The target is a bacterial protein containing a CENP-V/GFA domain. Its site is a surface of strands and loops, with a helix at one edge, where nonpolar side chains lie among charged ones. The binder is a nanobody, numbered sequentially rather than by an antibody scheme.

Target sequence: MALLTHRGSCHCGAVRFEVDADLEAGTLRCNCSICRKTRAWLALVPADRFRLLAGEEMLADYRFGPGRIRHRFCRSCGVRPFGMSTDGRSVAVQITCLDDLSPEQLAALPIVYVDGANDRFDRPPALTSWL

Starting nanobody: QVQLQESGGGLVQAGGSLKLSCTASGLTFSYYNMGWFRQIARKKREFVASIRSFAGRTNYLDSVKGRFIISRDDAKNTLYLQMNSLKPEDTAVYYCAAQLFFNYGTGEEDYDYWGQGTQVTVSS

Modelled complex:
């Protein structure tokens, strides 16, 4: 029972996707510059567990710095439902864009805080209460 | 500096039990999935068992299911392997290994840190 199929979307519904994820294996909140602005709450999965169902034409990319991540957002509503590594190996899915989770299920998910501002995914940042 | 240190190996008769321990330092233990691998001679290390850092979900090599129990004590930064009903084919060097919590791989190449190994020998 490690993997379940979750369905997700942007706010306006134009972008829709599926992802196979074990959300109880840990979700991620990060303090890096983009994550603080998007209020990122992510599940990281291998790319072959992610399927875009609709709205590729509505998706735009944002890249910055070394350009290793394509931050994909809906041009219509501005929501960023996921990001993709530029090497095509992984996808980071915004947890709050998953449509099949109740508030109670969301509240029960384990959250791992990572210090992405210093490129440290193996430790928490000093301050987590605002994440 | 990350260190993983195994202990608890030894010689045991078939049908017996051993409990291996692995203490970790230099890492935030709760951020790592932990695993046991074993190696016979100079072959590749074979996955034996893993335990994830959060939900505590375990995975086992089929030939050890029901006989081996992996567990972790995050307060002590320690991983365990209880090995029951040991068979001569369980004879190997057993290695402790760690990977970051978001990694799902079960191969030797998916683990970032390794211990030095502890010998387990099962005699008939």
């Amino acid at each position: 029972m490690a993997l379940l199929t979750h369905r997700g979307s942007c706010h306006c519904g134009a972008v829709r996707f599926e992802v196979d994820a074990d959300l109880e294996a840990g979700t991620l909140r990060c303090n890096c510059s983009i994550c603080r602005k998007t209020r990122a709450w992510l599940a990281l999965v291998p790319a072959d567990r992610f399927r875009l169902l609709a709205g590729e034409e509505m998706l735009a990319d944002y890249r910055f710095g070394p350009g290793r991540i394509r931050h994909r957002f809906c041009r219509s509503c501005g929501v960023r439902p996921f990001g993709m590594s530029t090497d095509g190996r992984s996808v980071a899915v915004q947890i709050t864009c998953l449509d099949d989770l109740s508030p109670e299920q969301l509240a029960a998910l384990p959250i791992v805080y990572v210090d992405g501002a210093n490129d440290r995914f193996d430790r928490p940042p000093a301050l987590t209460s605002w994440l | 500096q990350v260190q993983l240190q195994e202990s608890g190996g030894g010689l045991v008769q078939a049908g017996g039990s051993l409990k291996l321990s692995c203490t970790a330092s230099g890492l935030t233990f709760s951020y790592y999935n932990m695993g046991w691998f074993r190696q016979i001679a100079r072959k590749k290390r074979e996955f034996v068992a893993s335990i994830r850092s959060f939900a505590g979900r375990t995975n086992y090599l089929d030939s050890v299911k029901g006989r081996f129990i992996i567990s972790r004590d995050d307060a002590k930064n320690t991983l365990y392997l209880q090995m029951n009903s040991l068979k001569p084919e369980d004879t190997a060097v057993y290695y402790c290994a760690a990977q970051l919590f978001f990694n799902y791989g079960t191969g030797e190449e998916d683990y970032d840190y390794w211990g030095q190994g502890t010998q387990v020998t099962v005699s008939s």

All structures and binding effects here are computed, and none comes from an experiment. Mutations always belong to the binder, and the starting design is the initial running best.

The first candidate combines Y31L in CDR1 with F101W in CDR3. Y31 lies against target V112, Y113 and D122–P124 and hydrogen-bonds to the Y113 backbone, while F101 touches target G26, L28 and V112. The pair is predicted to be severely damaging. No reliable pose emerges. Leucine cannot supply tyrosine's side-chain hydrogen bond, but either mutation could be responsible.

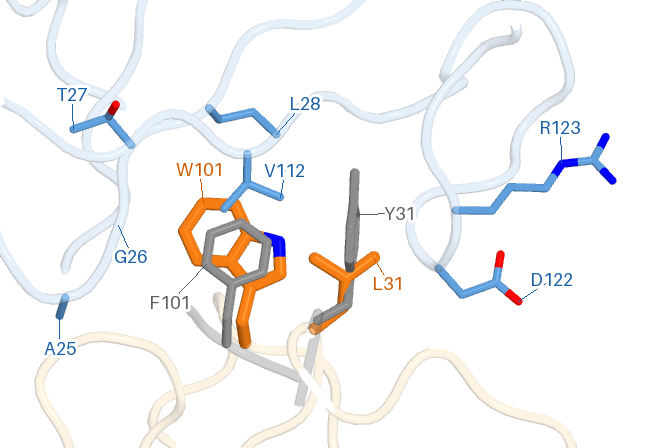
Y31L and F101W near target L28, V112 and D122, with old side chains gray, new ones orange and target residues blue. The close-ups each come from a single predicted structure, whose polar contacts are dashed; the text goes by what most predictions agree on, which may be fewer bonds.

Next come Y31N, R57I and Y104M. Besides Y31, these replace CDR2's R57, which forms salt bridges with target D22 and E24, and CDR3's Y104, which touches target R49. The candidate comes out far behind in the prediction. Its placement is too uncertain to show which loss matters.

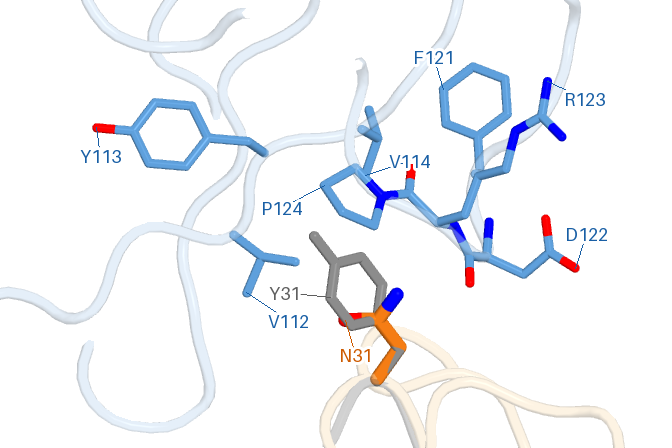
Y31N, overlaid on the earlier pose, near target V112, Y113 and D122.

Y31F removes only the hydroxyl from the ring beside target Y113, and Y104G removes the side chain touching target R49. Together they are predicted to weaken binding sharply. Again there is no dependable pose. The hydroxyl may be important, although glycine could also loosen CDR3.

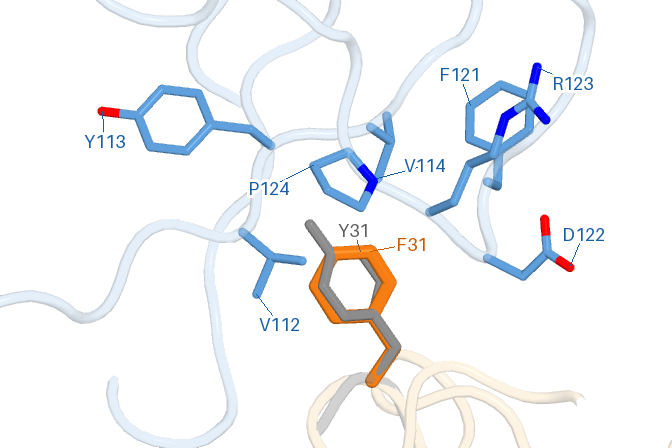
Y31F, overlaid on the earlier pose, near target Y113 and D122–P124.

Another candidate carries F54I, A55G and Y104F. In CDR2, F54 rests on target A25 and V112 and A55 on target E24, while Y104 meets target R49. The set is predicted to be advantageous and becomes the running best. I54 adds target G26 and P110, G55 only grazes E24, and F104 moves to target A25, though binder R57 loses its bridge to E24. A branched side chain next to a flexible glycine may fit this loop more closely.

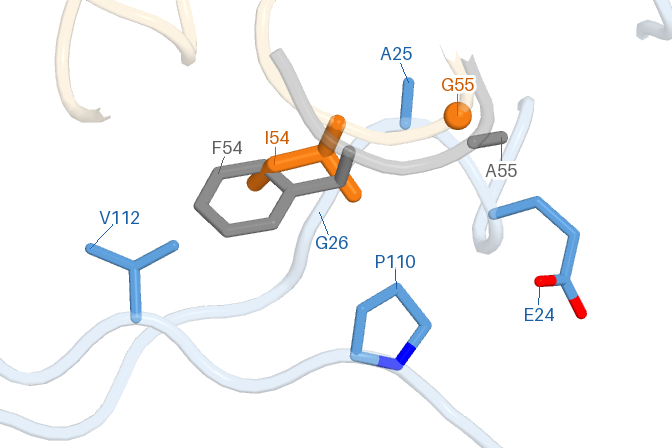
F54I and A55G beside target E24–G26, P110 and V112.

Y31D replaces the tyrosine bonded to target Y113, and L100V shortens a CDR3 leucine touching target F121 and D122. The prediction makes this pair very harmful. No credible complex forms. Aspartate would plausibly miss the ring's contacts and be repelled by D122.

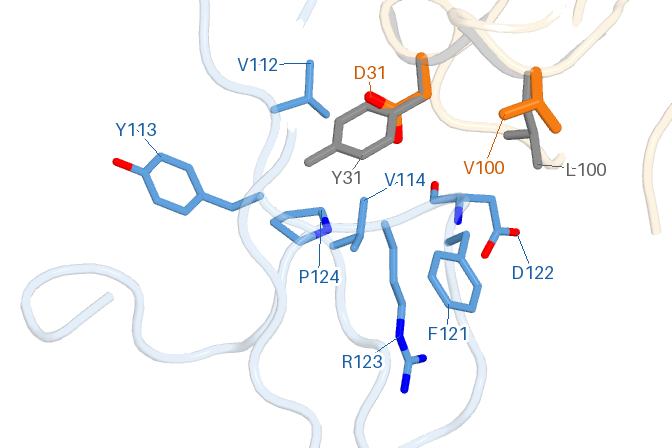
Y31D and L100V, overlaid on the earlier pose, near target Y113, F121 and D122.

T28I alters a CDR1 threonine that skims target D122, and F101W enlarges the ring touching target L28, V112 and V114. This candidate is predicted to boost binding, and both mutations are carried forward. I28 reaches target R123, while W101 covers target G26–L28 and V112. Both probably bury more nonpolar surface. Since tryptophan fits here, Y31L becomes the likelier cause of the first candidate's result.

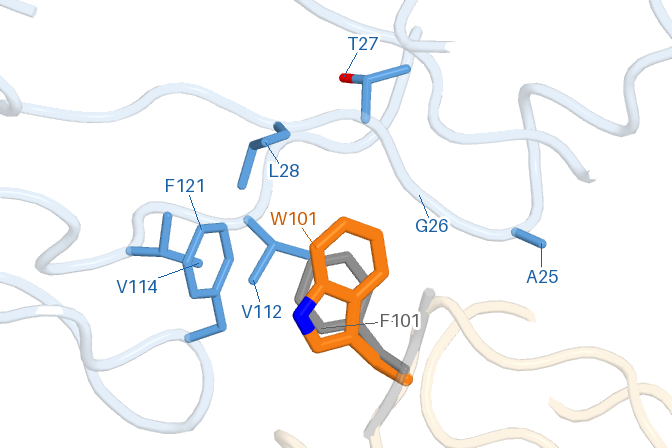
F101W among target G26–L28, V112 and V114.

I28S and L100V shrink the residues touching target R123 and D122, respectively. They are predicted to be tolerated, with no clear gain, so the running best stays. Both contacts persist, and binder Y32 gains a hydrogen bond to D122. Neither position seems demanding, which points to Y31D as the problem in the earlier pairing with L100V.

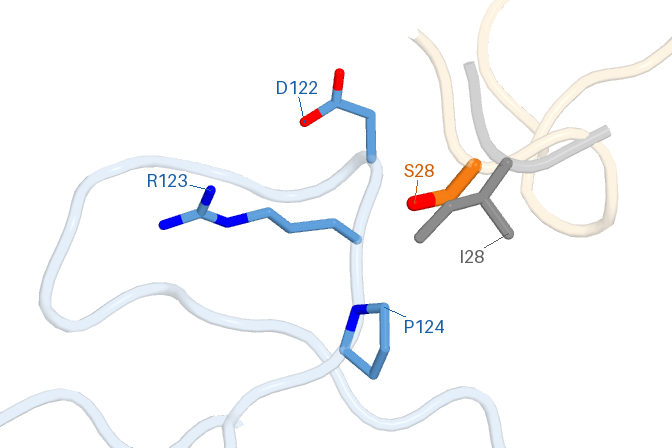
I28S beside target D122, R123 and P124.

I28V, R57I and W101D follow. I28 touches target R123, R57 engages target M1, A2 and D22, and W101 spans target G26–L28 and V112. Binding is predicted to diminish greatly. The pose shifts and I57 finds target V45 and P46, but V28 hardly reaches the target and D101 has no lasting contact. A carboxylate is probably a poor substitute for an indole on this nonpolar patch.

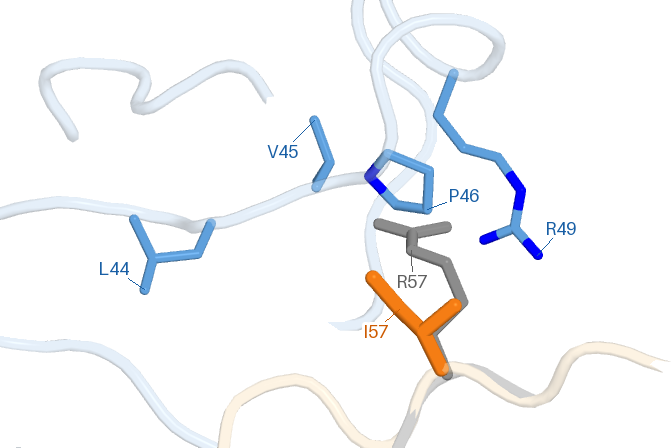
R57I near target L44–P46 and R49, with the old binder overlaid on the new pose.

Y32F takes the hydroxyl from a CDR1 ring touching target D122, and R57F replaces the arginine paired with target D22. The candidate comes out ahead in the prediction and is the new running best. F32 stays against D122, while F57 settles on target L3, V45, P46 and R49 in a shifted pose. W101 now touches target L28, L44, V114 and F121 and hydrogen-bonds to the F121 backbone, and F104 lies over target L44–P46, R89 and S90. This wider burial of rings seems to outweigh the lost salt bridge, though neither mutation is tested alone.

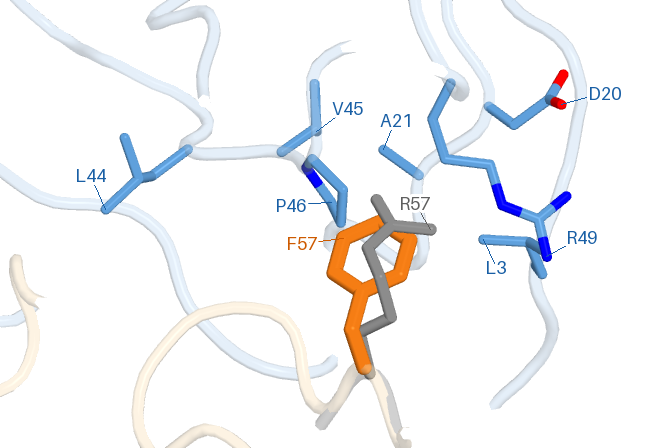
R57F near target L3, V45, P46 and R49, with the old binder overlaid on the new pose.

I28Q, W101M and F104D change the contact with target R123 and the rings that flank target L44. They are predicted to be harmful. Q28 makes only glancing contact, and M101 keeps just target V114. D104 forms a salt bridge with target R89 but also approaches the like-charged target D87. The new ion pair apparently cannot repay the lost packing.

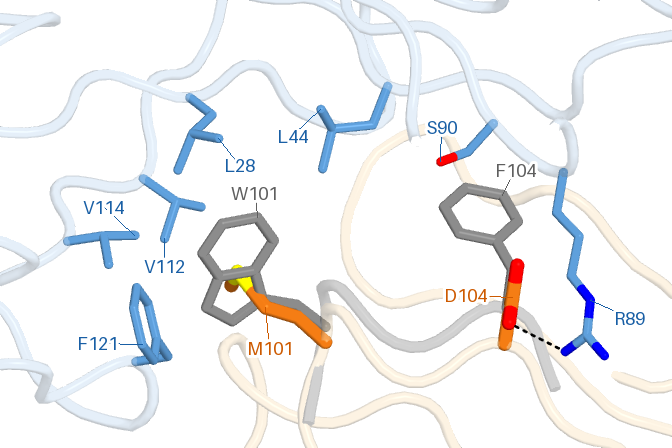
W101M and F104D near target L44, R89, V114 and F121.

I54A trims the side chain lying on target G26–L28 and V112, while G56W adds bulk where CDR2 brushes target A25. The pair is predicted to weaken binding substantially. The pose moves, A54 meets target A25 and P110, and W56 finds no stable partner. Binder G55 also loses a backbone hydrogen bond to A25, suggesting that the loop no longer sits properly.

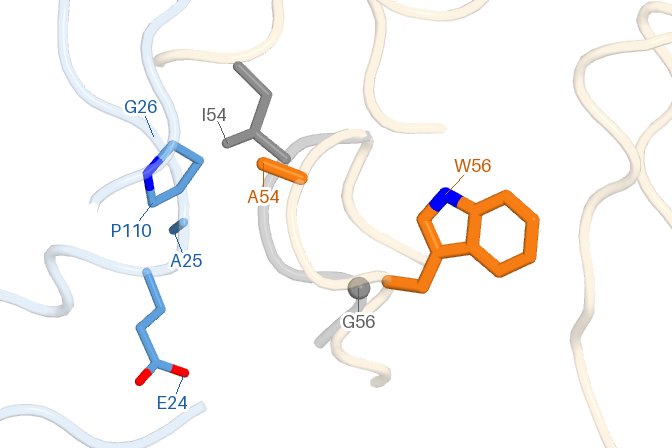
I54A and G56W near target E24–G26 and P110, with the old binder overlaid on the new pose.

I28V, F57N and W101L reduce the residues facing target R123, the patch around target P46 and the patch around target F121. This candidate falls behind in the prediction. V28 loses contact, N57 touches P46 and hydrogen-bonds to the target D20 backbone, and L101 retains only target L28. The smaller side chains probably leave too much surface uncovered.

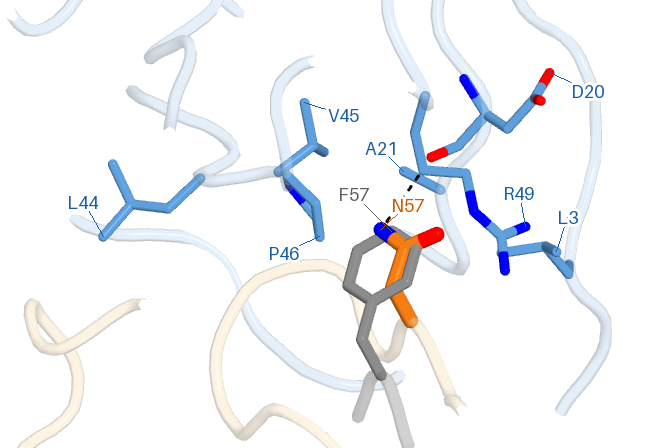
F57N near target L3, D20, V45 and P46.

I54F restores the original ring opposite target G26–L28 and V112, and F57Y adds a hydroxyl to the ring on target L3, V45, P46 and R49. The predicted effect is heavily damaging. In a displaced pose, F54 returns to target A25 and V112, Y57 touches only target M1, and the G55 backbone bond disappears. Either enlargement may be too much for the closely seated CDR2.

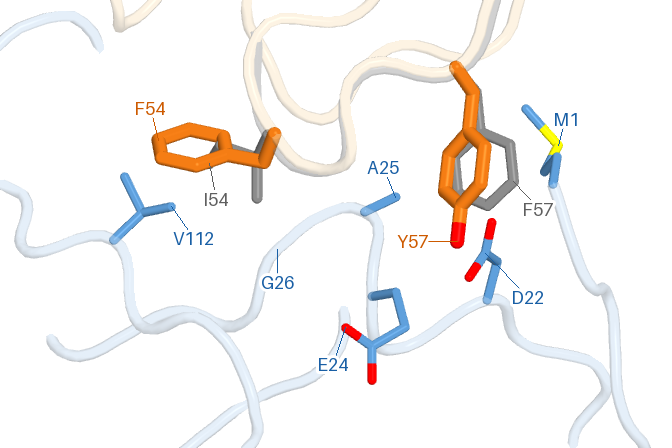
I54F and F57Y near target M1, A25 and V112, with the old binder overlaid on the new pose.

F104Y puts a hydroxyl on the ring covering target L44–P46, R89 and S90, and D110T changes a CDR3 residue with no persistent contact. Together they are predicted to diminish binding. Y104 keeps R89 and S90 but leaves the nonpolar stretch, and T110 remains unengaged. The hydroxyl may resist burial, although an indirect effect of D110T is possible.

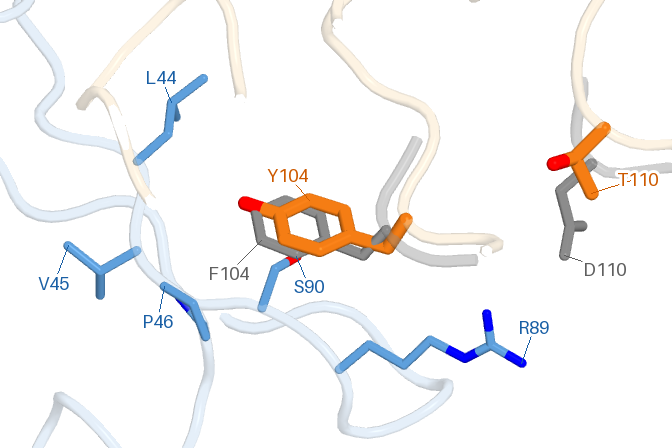
F104Y and D110T, shown with target L44–P46, R89 and S90.

W101I and F104Q replace the indole bonded to target F121 and the ring over target L44–P46. The result is far behind the running best in the prediction. I101 touches only target V112, and Q104 hydrogen-bonds to target R49. A polar contact again seems poor compensation for aromatic packing.

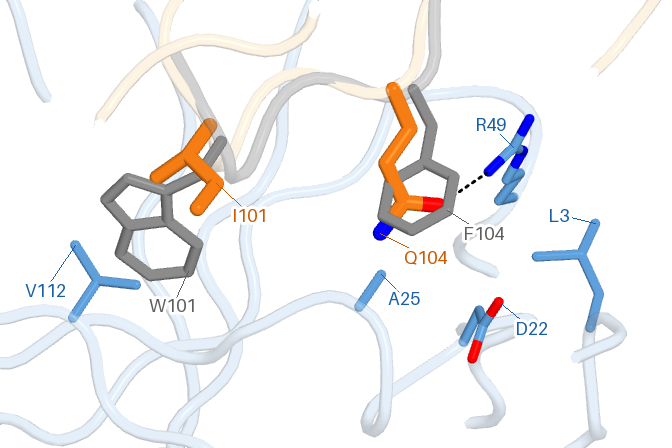
W101I and F104Q near target A25, R49 and V112, with the old binder overlaid on the new pose.

S30E, Y31N and F104M alter an unengaged CDR1 serine, the tyrosine spanning target V112–V114 and D122–P124, and the ring over target L44–P46. They are predicted to be highly damaging. E30 reaches V112, and N31 hydrogen-bonds to the target F121 backbone but loses the Y113 bond. M104 keeps only target R89 and S90. Neither replacement appears able to cover what the ring did.

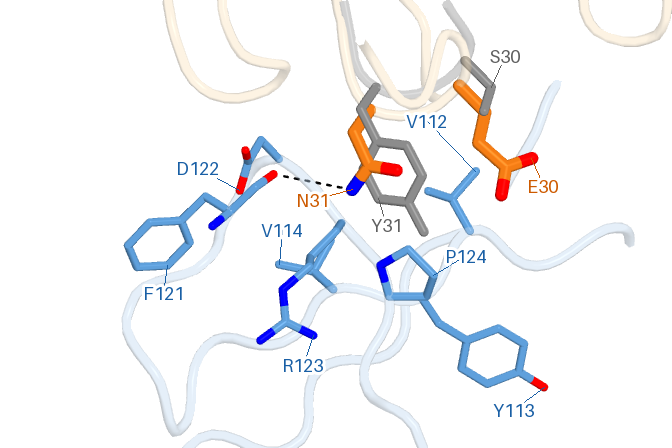
S30E and Y31N near target V112–V114 and F121–P124.

The overall best carries T28I, Y32F, F54I, A55G, R57F, F101W and Y104F. It is predicted to bind far better than the start, with a confidently modelled interface.

Final nanobody: QVQLQESGGGLVQAGGSLKLSCTASGLIFSYFNMGWFRQIARKKREFVASIRSIGGFTNYLDSVKGRFIISRDDAKNTLYLQMNSLKPEDTAVYYCAAQLWFNFGTGEEDYDYWGQGTQVTVSS

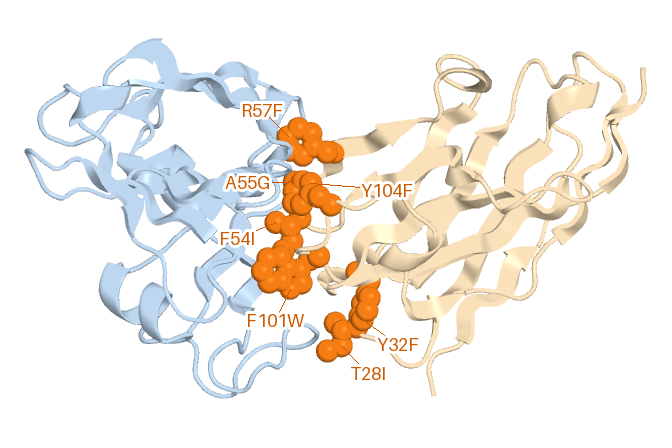
The final complex, with the target pale blue, the binder pale orange and side chains that differ from the start as orange spheres.

For this target, the predictions favor aromatic side chains spread across the nonpolar patches. Binder position 31 suits tyrosine, lying between target V112–V114 and D122–P124 and bonding to the Y113 backbone. Position 101 suits tryptophan against target L28, L44, V114 and F121, and positions 57 and 104 suit phenylalanine around target V45 and P46. CDR2 fares best with isoleucine at 54 followed by glycines, while positions 28 and 100 can accept smaller residues.

The predictions argue against replacing Y31, adding bulk at 54–56, putting hydroxyls on the rings at 57 and 104, or trading those rings and W101 for smaller or charged groups. Because the mutations come in combinations, each of these single-position preferences remains an inference.